The starting design was a 69-residue helical minibinder directed against spermidine N(1)-acetyltransferase from Rhodobacterales. All structures and outcomes described here were predicted by a computational model, and none was tested by experiment.

Target sequence: MIETPRLLLRPARAEDLGDIHKVFSDPQAMRYWDRPPYEDITVTAKLLSGLMNQDPETSFDLVVELDGVCIGKAGMWRTPEIGYILHPDHWGKGLAFEALSAFLPRAFERFDRELVFKAECDPRNLASGALLRKLGFRRTRQEKANFGYGDVEWCDTDYYEFIRPELRIC

Starting binder sequence: MTLLERLVQLFAFRFDRFLRENPGASPEEIKRAAEEIVEGIIEANREGLTEEQITFLRLLAEGYAKDYE

Here is the predicted structure of the unmutated complex.
Amino acid sequence: MIETPRLLLRPARAEDLGDIHKVFSDPQAMRYWDRPPYEDITVTAKLLSGLMNQDPETSFDLVVELDGVCIGKAGMWRTPEIGYILHPDHWGKGLAFEALSAFLPRAFERFDRELVFKAECDPRNLASGALLRKLGFRRTRQEKANFGYGDVEWCDTDYYEFIRPELRIC
Amino acid sequence: MTLLERLVQLFAFRFDRFLRENPGASPEEIKRAAEEIVEGIIEANREGLTEEQITFLRLLAEGYAKDYE
């Protein structure tokens, strides 16, 4: 559990289903995600159950709570990859930066043998790319047309890395 | 660990076992198995579950089955 000025990053619970479904069913939120929006809440329930019962040896993935409401998730579904998603109603307020700035030091403490964390985004997702660079990630590689997004298009991928600070997290 | 978290794990275990024991199961057979597994879990534990938790378990089982169409 990680506290910030506005946010609580915490383990998922079943009661988050309605809130998290609003995020994963939103076309704007999911535009650059690894699949189209979840129209069916049963698919969201399966995702949420995975968050609730994640393997602590490989995962550190948290819901993002604002004022008692789950507004998305942030963290590591599987080390060393960082990901996040917030509902569009909460964009443009510095909340993703606040969440991930607090998360990264705690992730390095938890996975103390990892030297580098990774993230990926669609190069057209300018906001995500800017966020990653602001956090201190550096783009290391690009791949063109390397995966399909539903049955609509093939997408490019930018790859980012965050190198462990020189133990300044202590 | 809460009761619900244990039952989610139990569902996943039994569903995975069904798939391993029935590698040729049709999507319809898989859907039926998920329903039978989750309803059995609910029946055995109803006194410890709220209606909201029962609804979550049913949605979960349906979600597992949808991976197989």
């Amino acid at each position: 559990m990680i506290e910030t000025p506005r946010l609580l990053l915490r383990p998922a619970r079943a009661e988050d289903l309605g809130d998290i479904h609003k995020v994963f069913s939103d076309p704007q939120a999911m535009r650059y995600w690894d699949r189209p929006p979840y129209e069916d809440i049963t698919v969201t329930a399966k995702l949420l159950s995975g968050l609730m019962n994640q393997d602590p040896e490989t995962s550190f993935d948290l819901v993002v709570e604002l004022d008692g409401v789950c507004i998305g998730k942030a963290g590591m579904w599987r080390t060393p990859e960082i990901g996040y998603i917030l509902h569009p109603d909460h964009w443009g307020k510095g909340l993703a930066f606040e969440a991930l700035s607090a998360f990264l030091p705690r992730a390095f403490e938890r996975f103390d043998r990892e030297l580098v964390f990774k993230a990926e985004c669609d190069p057209r997702n300018l906001a995500s790319g800017a966020l990653l660079r602001k956090l201190g990630f550096r783009r290391t590689r690009q791949e063109k047309a390397n995966f399909g997004y539903g049955d609509v298009e093939w997408c490019d991928t930018d790859y980012y890395e965050f190198i462990r600070p020189e133990l300044r997290i202590c | 660990m809460t009761l619900l978290e244990r039952l989610v794990q139990l569902f996943a275990f039994r569903f995975d076992r069904f798939l391993r024991e029935n590698p040729g199961a049709s999507p319809e057979e898989i859907k039926r198995a998920a329903e039978e597994i989750v309803e059995g879990i609910i029946e055995a534990n109803r006194e410890g579950l709220t209606e909201e938790q029962i609804t979550f378990l049913r949605l979960l089982a349906e979600g597992y089955a949808k991976d197989y169409e």

The binder sat on a largely helical face of the target, mainly through its own helix 3. Binder Phe56 nestled among target Ala14, Leu17, Ala45, Leu48, Ser49 and Met52. Binder Leu59 and Glu62 rested against target Thr42, binder Leu60 against target Lys46 and Ser49, and binder Tyr64 against the same lysine. Two salt bridges joined binder Lys66 to target Asp40 and binder Asp67 to target Lys46. From helix 1, binder Gln9 hydrogen-bonded to target Asn53.

## Step 1: Tyr64→Phe

The binder mutation Tyr64→Phe gave a far poorer predicted binder than the starting design. Tyr64, on helix 3, had lain against target Lys46, but with phenylalanine the model could no longer place the binder reliably. Only a hydroxyl was removed, and it had shown no hydrogen bond to the target, so the contacts did not explain the size of the loss.

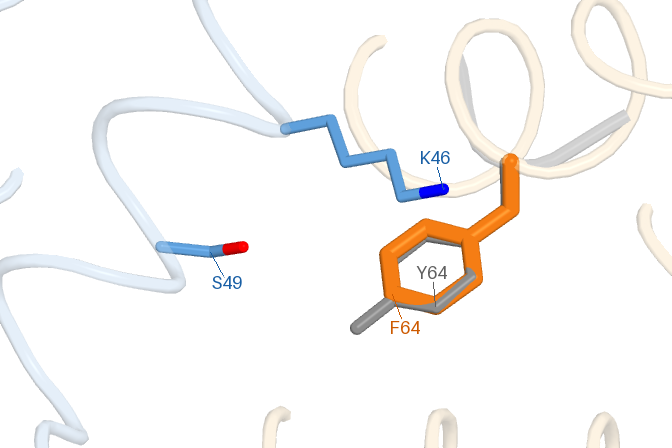
Tyr64→Phe laid onto the earlier pose near target Lys46 and Ser49, with the old side chain in gray, the new one in orange and target residues in blue. Only one of the repeated predictions is pictured each time, with dashes for its possible hydrogen bonds; the text goes by what most predictions agree on, which may be fewer bonds.

## Step 2: Leu59→His/Glu62→Lys

With Leu59→His/Glu62→Lys, computed binding went down sharply. Both helix 3 residues had touched target Thr42, and the variant had no dependable binding mode. A polar histidine may have suited the threonine's methyl group less well than leucine did, but its effect could not be separated from the charge reversal at position 62.

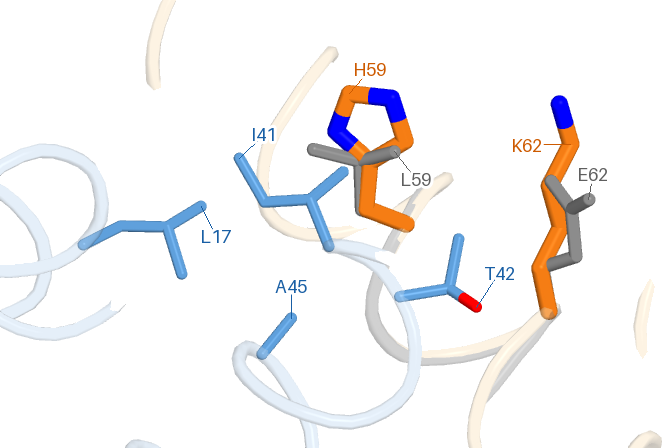
Leu59→His/Glu62→Lys overlaid on the earlier pose, with target Leu17, Ile41, Thr42 and Ala45.

## Step 3: Phe56→Glu

Phe56→Glu made the design much less likely to bind, by the model. The phenyl ring had occupied the mostly nonpolar pocket around target Leu17, Leu48 and Met52, and without it no convincing complex formed. Glutamate probably filled the pocket poorly, and burying its charge there would have been costly.

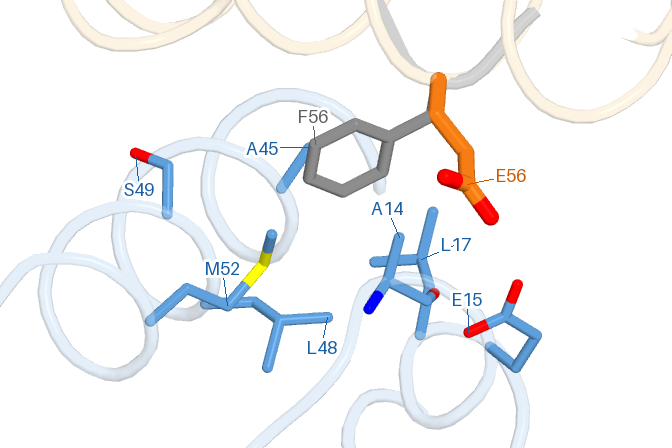
Phe56→Glu on the earlier pose, among target Ala14, Leu17, Ala45, Leu48, Ser49 and Met52.

## Step 4: Glu5→Gln

The modelled interface improved with Glu5→Gln, on helix 1. The glutamate had only grazed target Met52 and Asn53. Glutamine hydrogen-bonded to the Met52 backbone, lay against Asn53 and bonded to that residue through its own backbone, although binder Gln9 lost its contacts with Asn53. An amide can donate a hydrogen bond to a backbone carbonyl where a carboxylate cannot, which plausibly explained the gain. This variant became the best design so far.

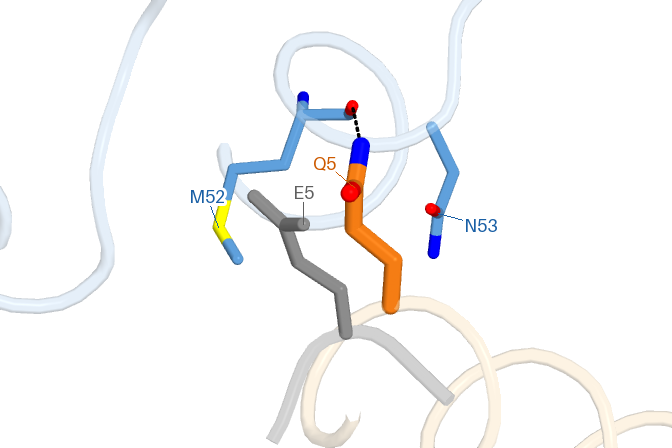
Glu5→Gln beside target Met52 and Asn53.

## Step 5: Arg6→Gln/Leu59→Asn

Adding Arg6→Gln/Leu59→Asn to the Gln5 design produced a much poorer predicted binder, whose position on the target was uncertain. Binder Arg6, on helix 1, had made no consistent target contact, whereas Leu59 had rested on target Thr42. Loss of the leucine was therefore the likelier cause, although this pair alone could not establish it.

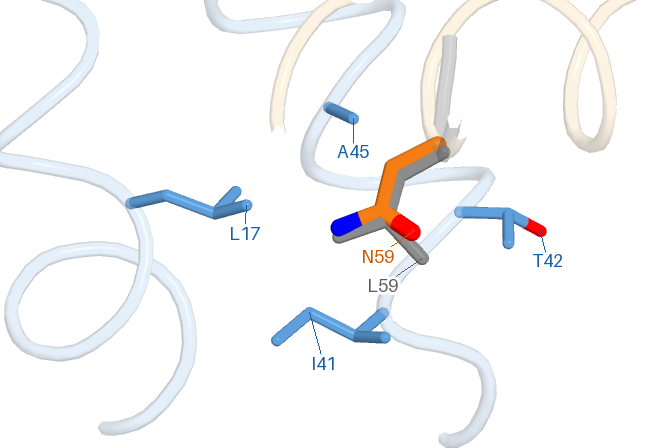
Leu59→Asn overlaid on the earlier pose, near target Leu17, Ile41, Thr42 and Ala45.

## Step 6: Phe56→Tyr

Phe56→Tyr left computed binding about level. The ring kept its contacts with target Ala14, Ala45, Leu48 and Met52, while packing against Ser49 gave way to hydrogen bonds with the backbone of target Ala45 and Ser49. These bonds may have just offset the cost of burying a hydroxyl. Phenylalanine was retained.

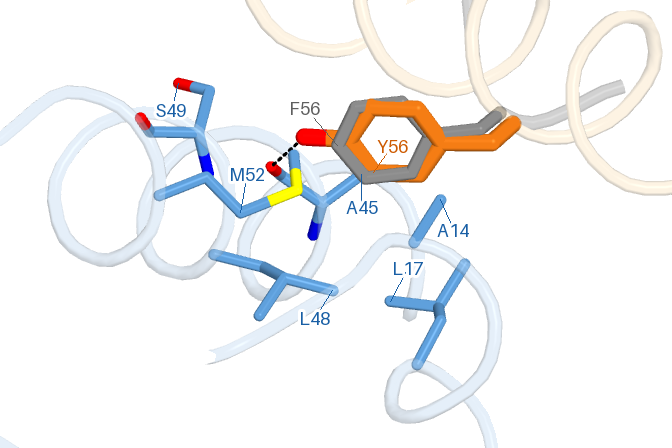
Phe56→Tyr among target Ala14, Leu17, Ala45, Leu48, Ser49 and Met52.

## Step 7: Gln5→Glu/Gln53→Glu

After Gln5→Glu/Gln53→Glu, the modelled interface deteriorated severely and no reliable arrangement remained. The first mutation removed the glutamine that had bonded to target Met52 and Asn53. The second put a negative charge on helix 3, where binder Gln53 had brushed target Glu15. Lost hydrogen bonds and charge repulsion may have acted together.

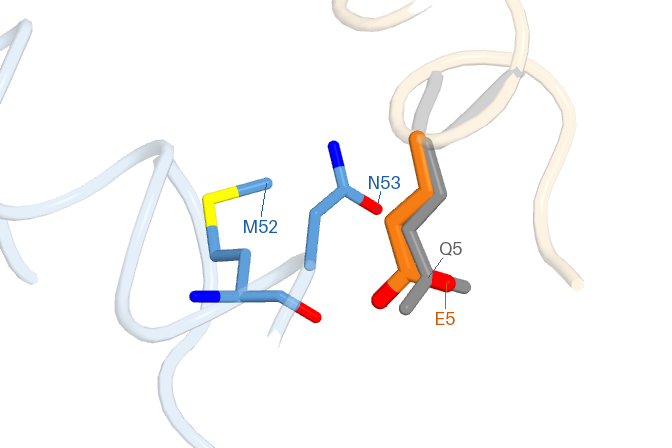
Gln5→Glu laid onto the earlier pose, beside target Met52 and Asn53.

## Step 8: Leu59→Asn

On its own, Leu59→Asn sent computed binding steeply down. The model found no settled placement once a shorter, polar side chain replaced the leucine next to target Thr42. This mutation was thus enough to account for the loss in step 5, and it suggested that the site needed a nonpolar contact.

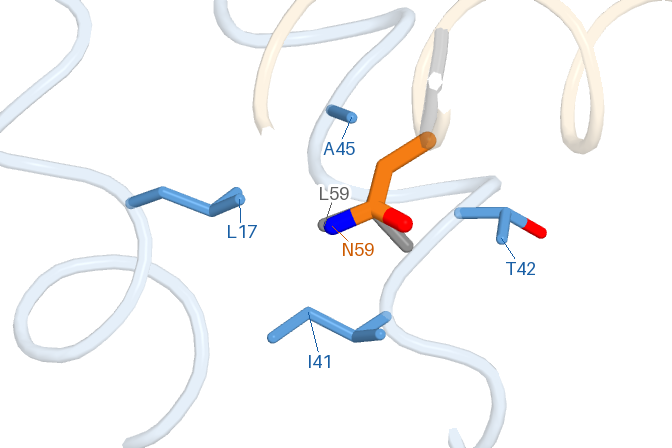
Leu59→Asn on the earlier pose, with target Leu17, Ile41, Thr42 and Ala45.

## Step 9: Leu4→Ser/Glu62→Arg

Leu4→Ser/Glu62→Arg yielded a better predicted binder. On helix 1, Leu4 had pressed against target Met52, which the smaller serine scarcely reached. Binder Gln5 now packed against Met52, and binder Gln9 regained its hydrogen bond and packing with target Asn53. On helix 3, Arg62 touched target Thr42 as the glutamate had.

Serine may have let helix 1 settle more favorably, and arginine may have suited the nearby target Asp40, although no salt bridge between them appeared. Neither mutation was tested alone. Both were carried forward with Gln5 in the best design so far.

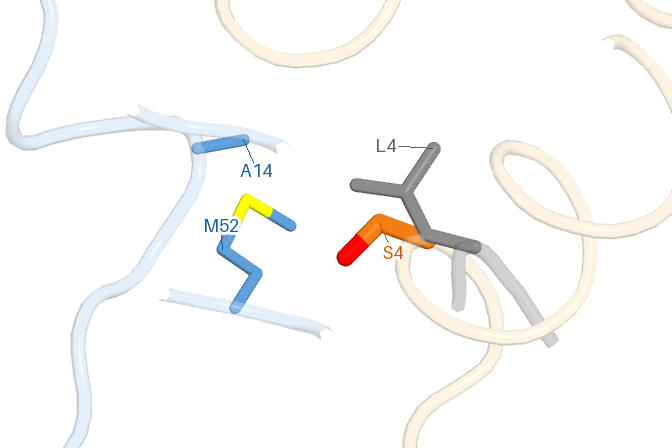
Leu4→Ser near target Ala14 and Met52.

## Step 10: Ser4→Leu/Arg62→Trp

By the model, the Ser4→Leu/Arg62→Trp variant was far less likely to bind, and it lacked a well-defined pose. Binder Ser4 had lightly touched target Met52, and binder Arg62 had lain on target Thr42. Restoring Leu4 made this the step 4 design with tryptophan at position 62, which implicated the tryptophan. Its bulky, rigid ring perhaps fitted poorly where flexible glutamate and arginine had both been accommodated.

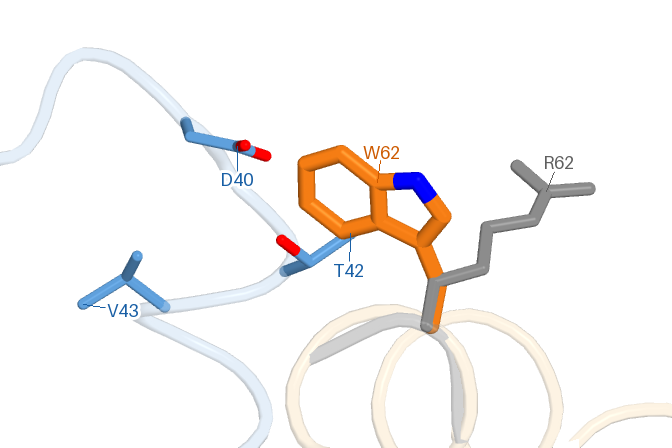
Arg62→Trp overlaid on the earlier pose, near target Asp40, Thr42 and Val43.

## Step 11: Gln53→Glu

Gln53→Glu made little difference to computed binding and was not kept. In the best design so far, binder Gln53 hydrogen-bonded to target Glu15, and the mutation replaced that bond with two negative charges close together. The contacts did not explain why this was tolerated. The contrast with step 7 suggested that the loss there depended on the removal of Gln5 or on the earlier residues at binder positions 4 and 62.

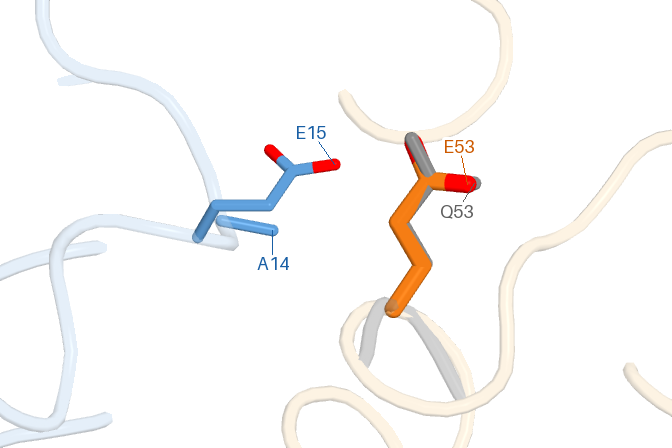
Gln53→Glu beside target Ala14 and Glu15.

## Step 12: Val8→Asp

The modelled interface deteriorated with Val8→Asp, on helix 1. Valine had made only glancing contact with target Ser49, Met52 and Asn53, whereas aspartate hydrogen-bonded to Ser49 and Asn53. However, binder Gln5 lost its packing against Met52 and Asn53, along with its backbone hydrogen bond to Asn53. The new bonds apparently did not repay the disruption of those already in place.

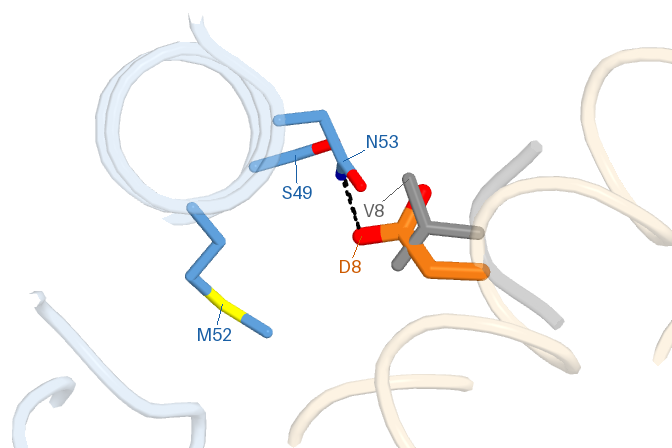
Val8→Asp with target Ser49, Met52 and Asn53.

## Step 13: Phe56→Tyr

Phe56→Tyr, now made in the design carrying Ser4 and Arg62, gave a poorer predicted binder. As in step 6, tyrosine stayed in the pocket, gave up packing against target Ser49 and bonded to the backbone of target Ala45 and Ser49. These similar contacts did not show why a previously neutral mutation now carried a cost. In neither background did the extra hydrogen bonds bring a net gain.

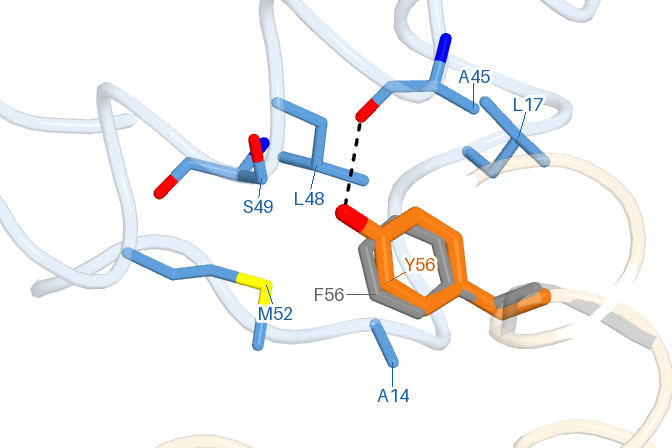
Phe56→Tyr surrounded by target Ala14, Leu17, Ala45, Leu48, Ser49 and Met52.

## Step 14: Leu60→Glu/Arg62→Tyr

Computed binding fell heavily with Leu60→Glu/Arg62→Tyr, and the model gave no trustworthy complex. On helix 3, Leu60 had covered target Ala45, Lys46 and Ser49, while binder Arg62 had met target Thr42. Glutamate could in principle have paired with Lys46, but it removed nonpolar surface next to the pocket. Tyrosine again put an aromatic ring at position 62, and either mutation could have been responsible.

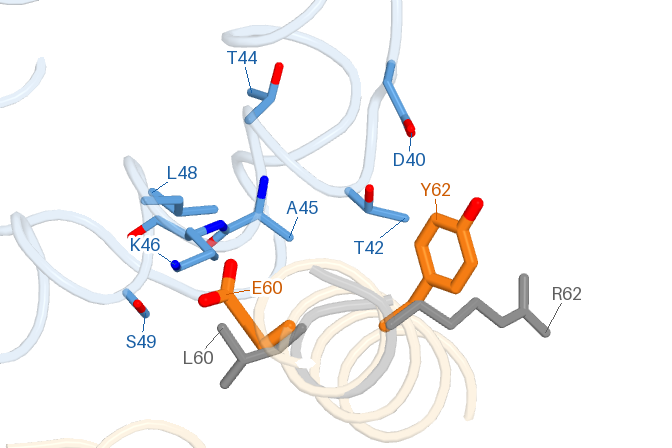
Leu60→Glu/Arg62→Tyr on the earlier pose, with target Asp40, Thr42, Ala45, Lys46 and Ser49.

## Step 15: Phe56→Ser

Phe56→Ser resulted in a far poorer predicted binder, with no clear docking position. Phenylalanine had spanned the pocket from target Ala14 and Leu17 to Leu48 and Met52, a space that serine would have left largely empty. Because serine is uncharged, the result suggested that losing the large nonpolar ring was damaging even without the charge introduced in step 3.

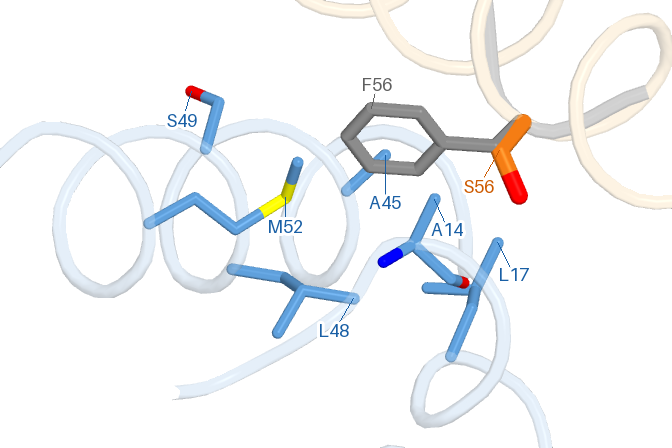
Phe56→Ser laid onto the earlier pose, among target Ala14, Leu17, Ala45, Leu48, Ser49 and Met52.

## Step 16: Gln53→Trp

With Gln53→Trp, the model judged binding much less likely and could not position the binder with any certainty. The glutamine had hydrogen-bonded to target Glu15, but step 11 had shown that bond to be dispensable. The bulk or hydrophobicity of tryptophan was therefore the more probable cause.

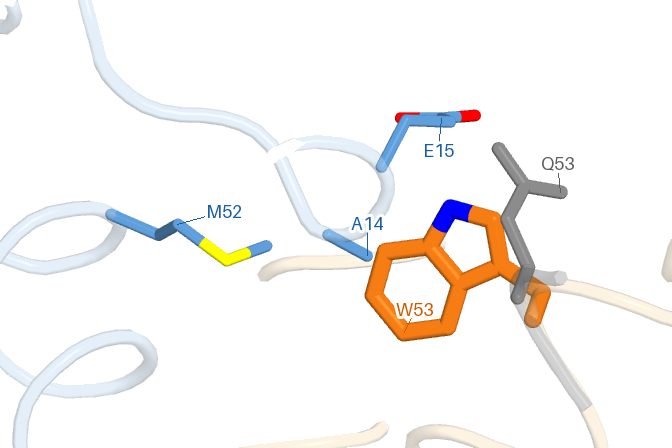
Gln53→Trp overlaid on the earlier pose, near target Ala14, Glu15 and Met52.

## The resulting design and the target's preferences

The best design overall came from step 9 and carried Leu4→Ser/Glu5→Gln/Glu62→Arg. It was a far better predicted binder than the starting design, and its interface was modelled with confidence.

Final binder sequence: MTLSQRLVQLFAFRFDRFLRENPGASPEEIKRAAEEIVEGIIEANREGLTEEQITFLRLLARGYAKDYE

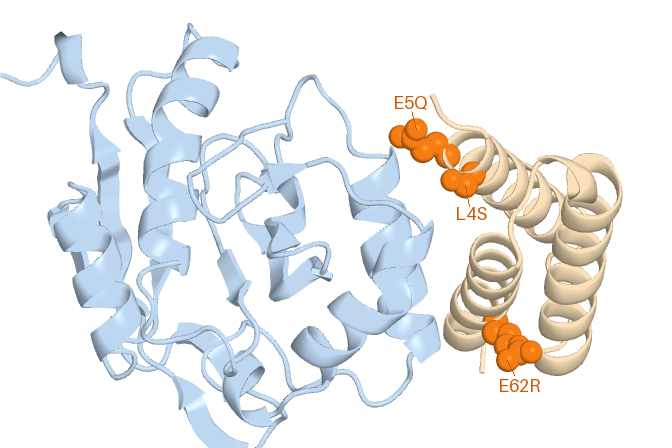
The whole final complex, with the target in pale blue, the binder in pale orange and the side chains that differ from the start as orange spheres.

The predictions favored a nonpolar core on binder helix 3. Phe56 filled the pocket formed by target Ala14, Leu17, Ala45, Leu48, Ser49 and Met52. Beside it, binder Leu59 covered target Ile41 and Thr42, and binder Leu60, changed only as part of a pair, covered target Ala45, Lys46 and Ser49. Tyrosine was strongly preferred to phenylalanine at binder position 64, next to target Lys46. The salt bridges from binder Lys66 and Asp67 to target Asp40 and Lys46 persisted but were never tested.

Around this core, the model favored polar side chains. Binder Gln5 and Gln9 engaged the target at Met52 and Asn53, and a small serine at binder position 4 helped in combination with a flexible arginine at 62. Binder position 53 accepted glutamine or glutamate in the final background, and binder Glu52 also lay close to target Glu15, so like charges appeared tolerable at that edge.

The predictions argued against glutamate or serine at binder position 56, polar replacements for Leu59, tryptophan at 53 and probably aromatic rings at 62. They also gave no reward for extra hydrogen bonds that displaced existing contacts, as with binder Asp8, or that put a hydroxyl into the nonpolar pocket, as with binder Tyr56.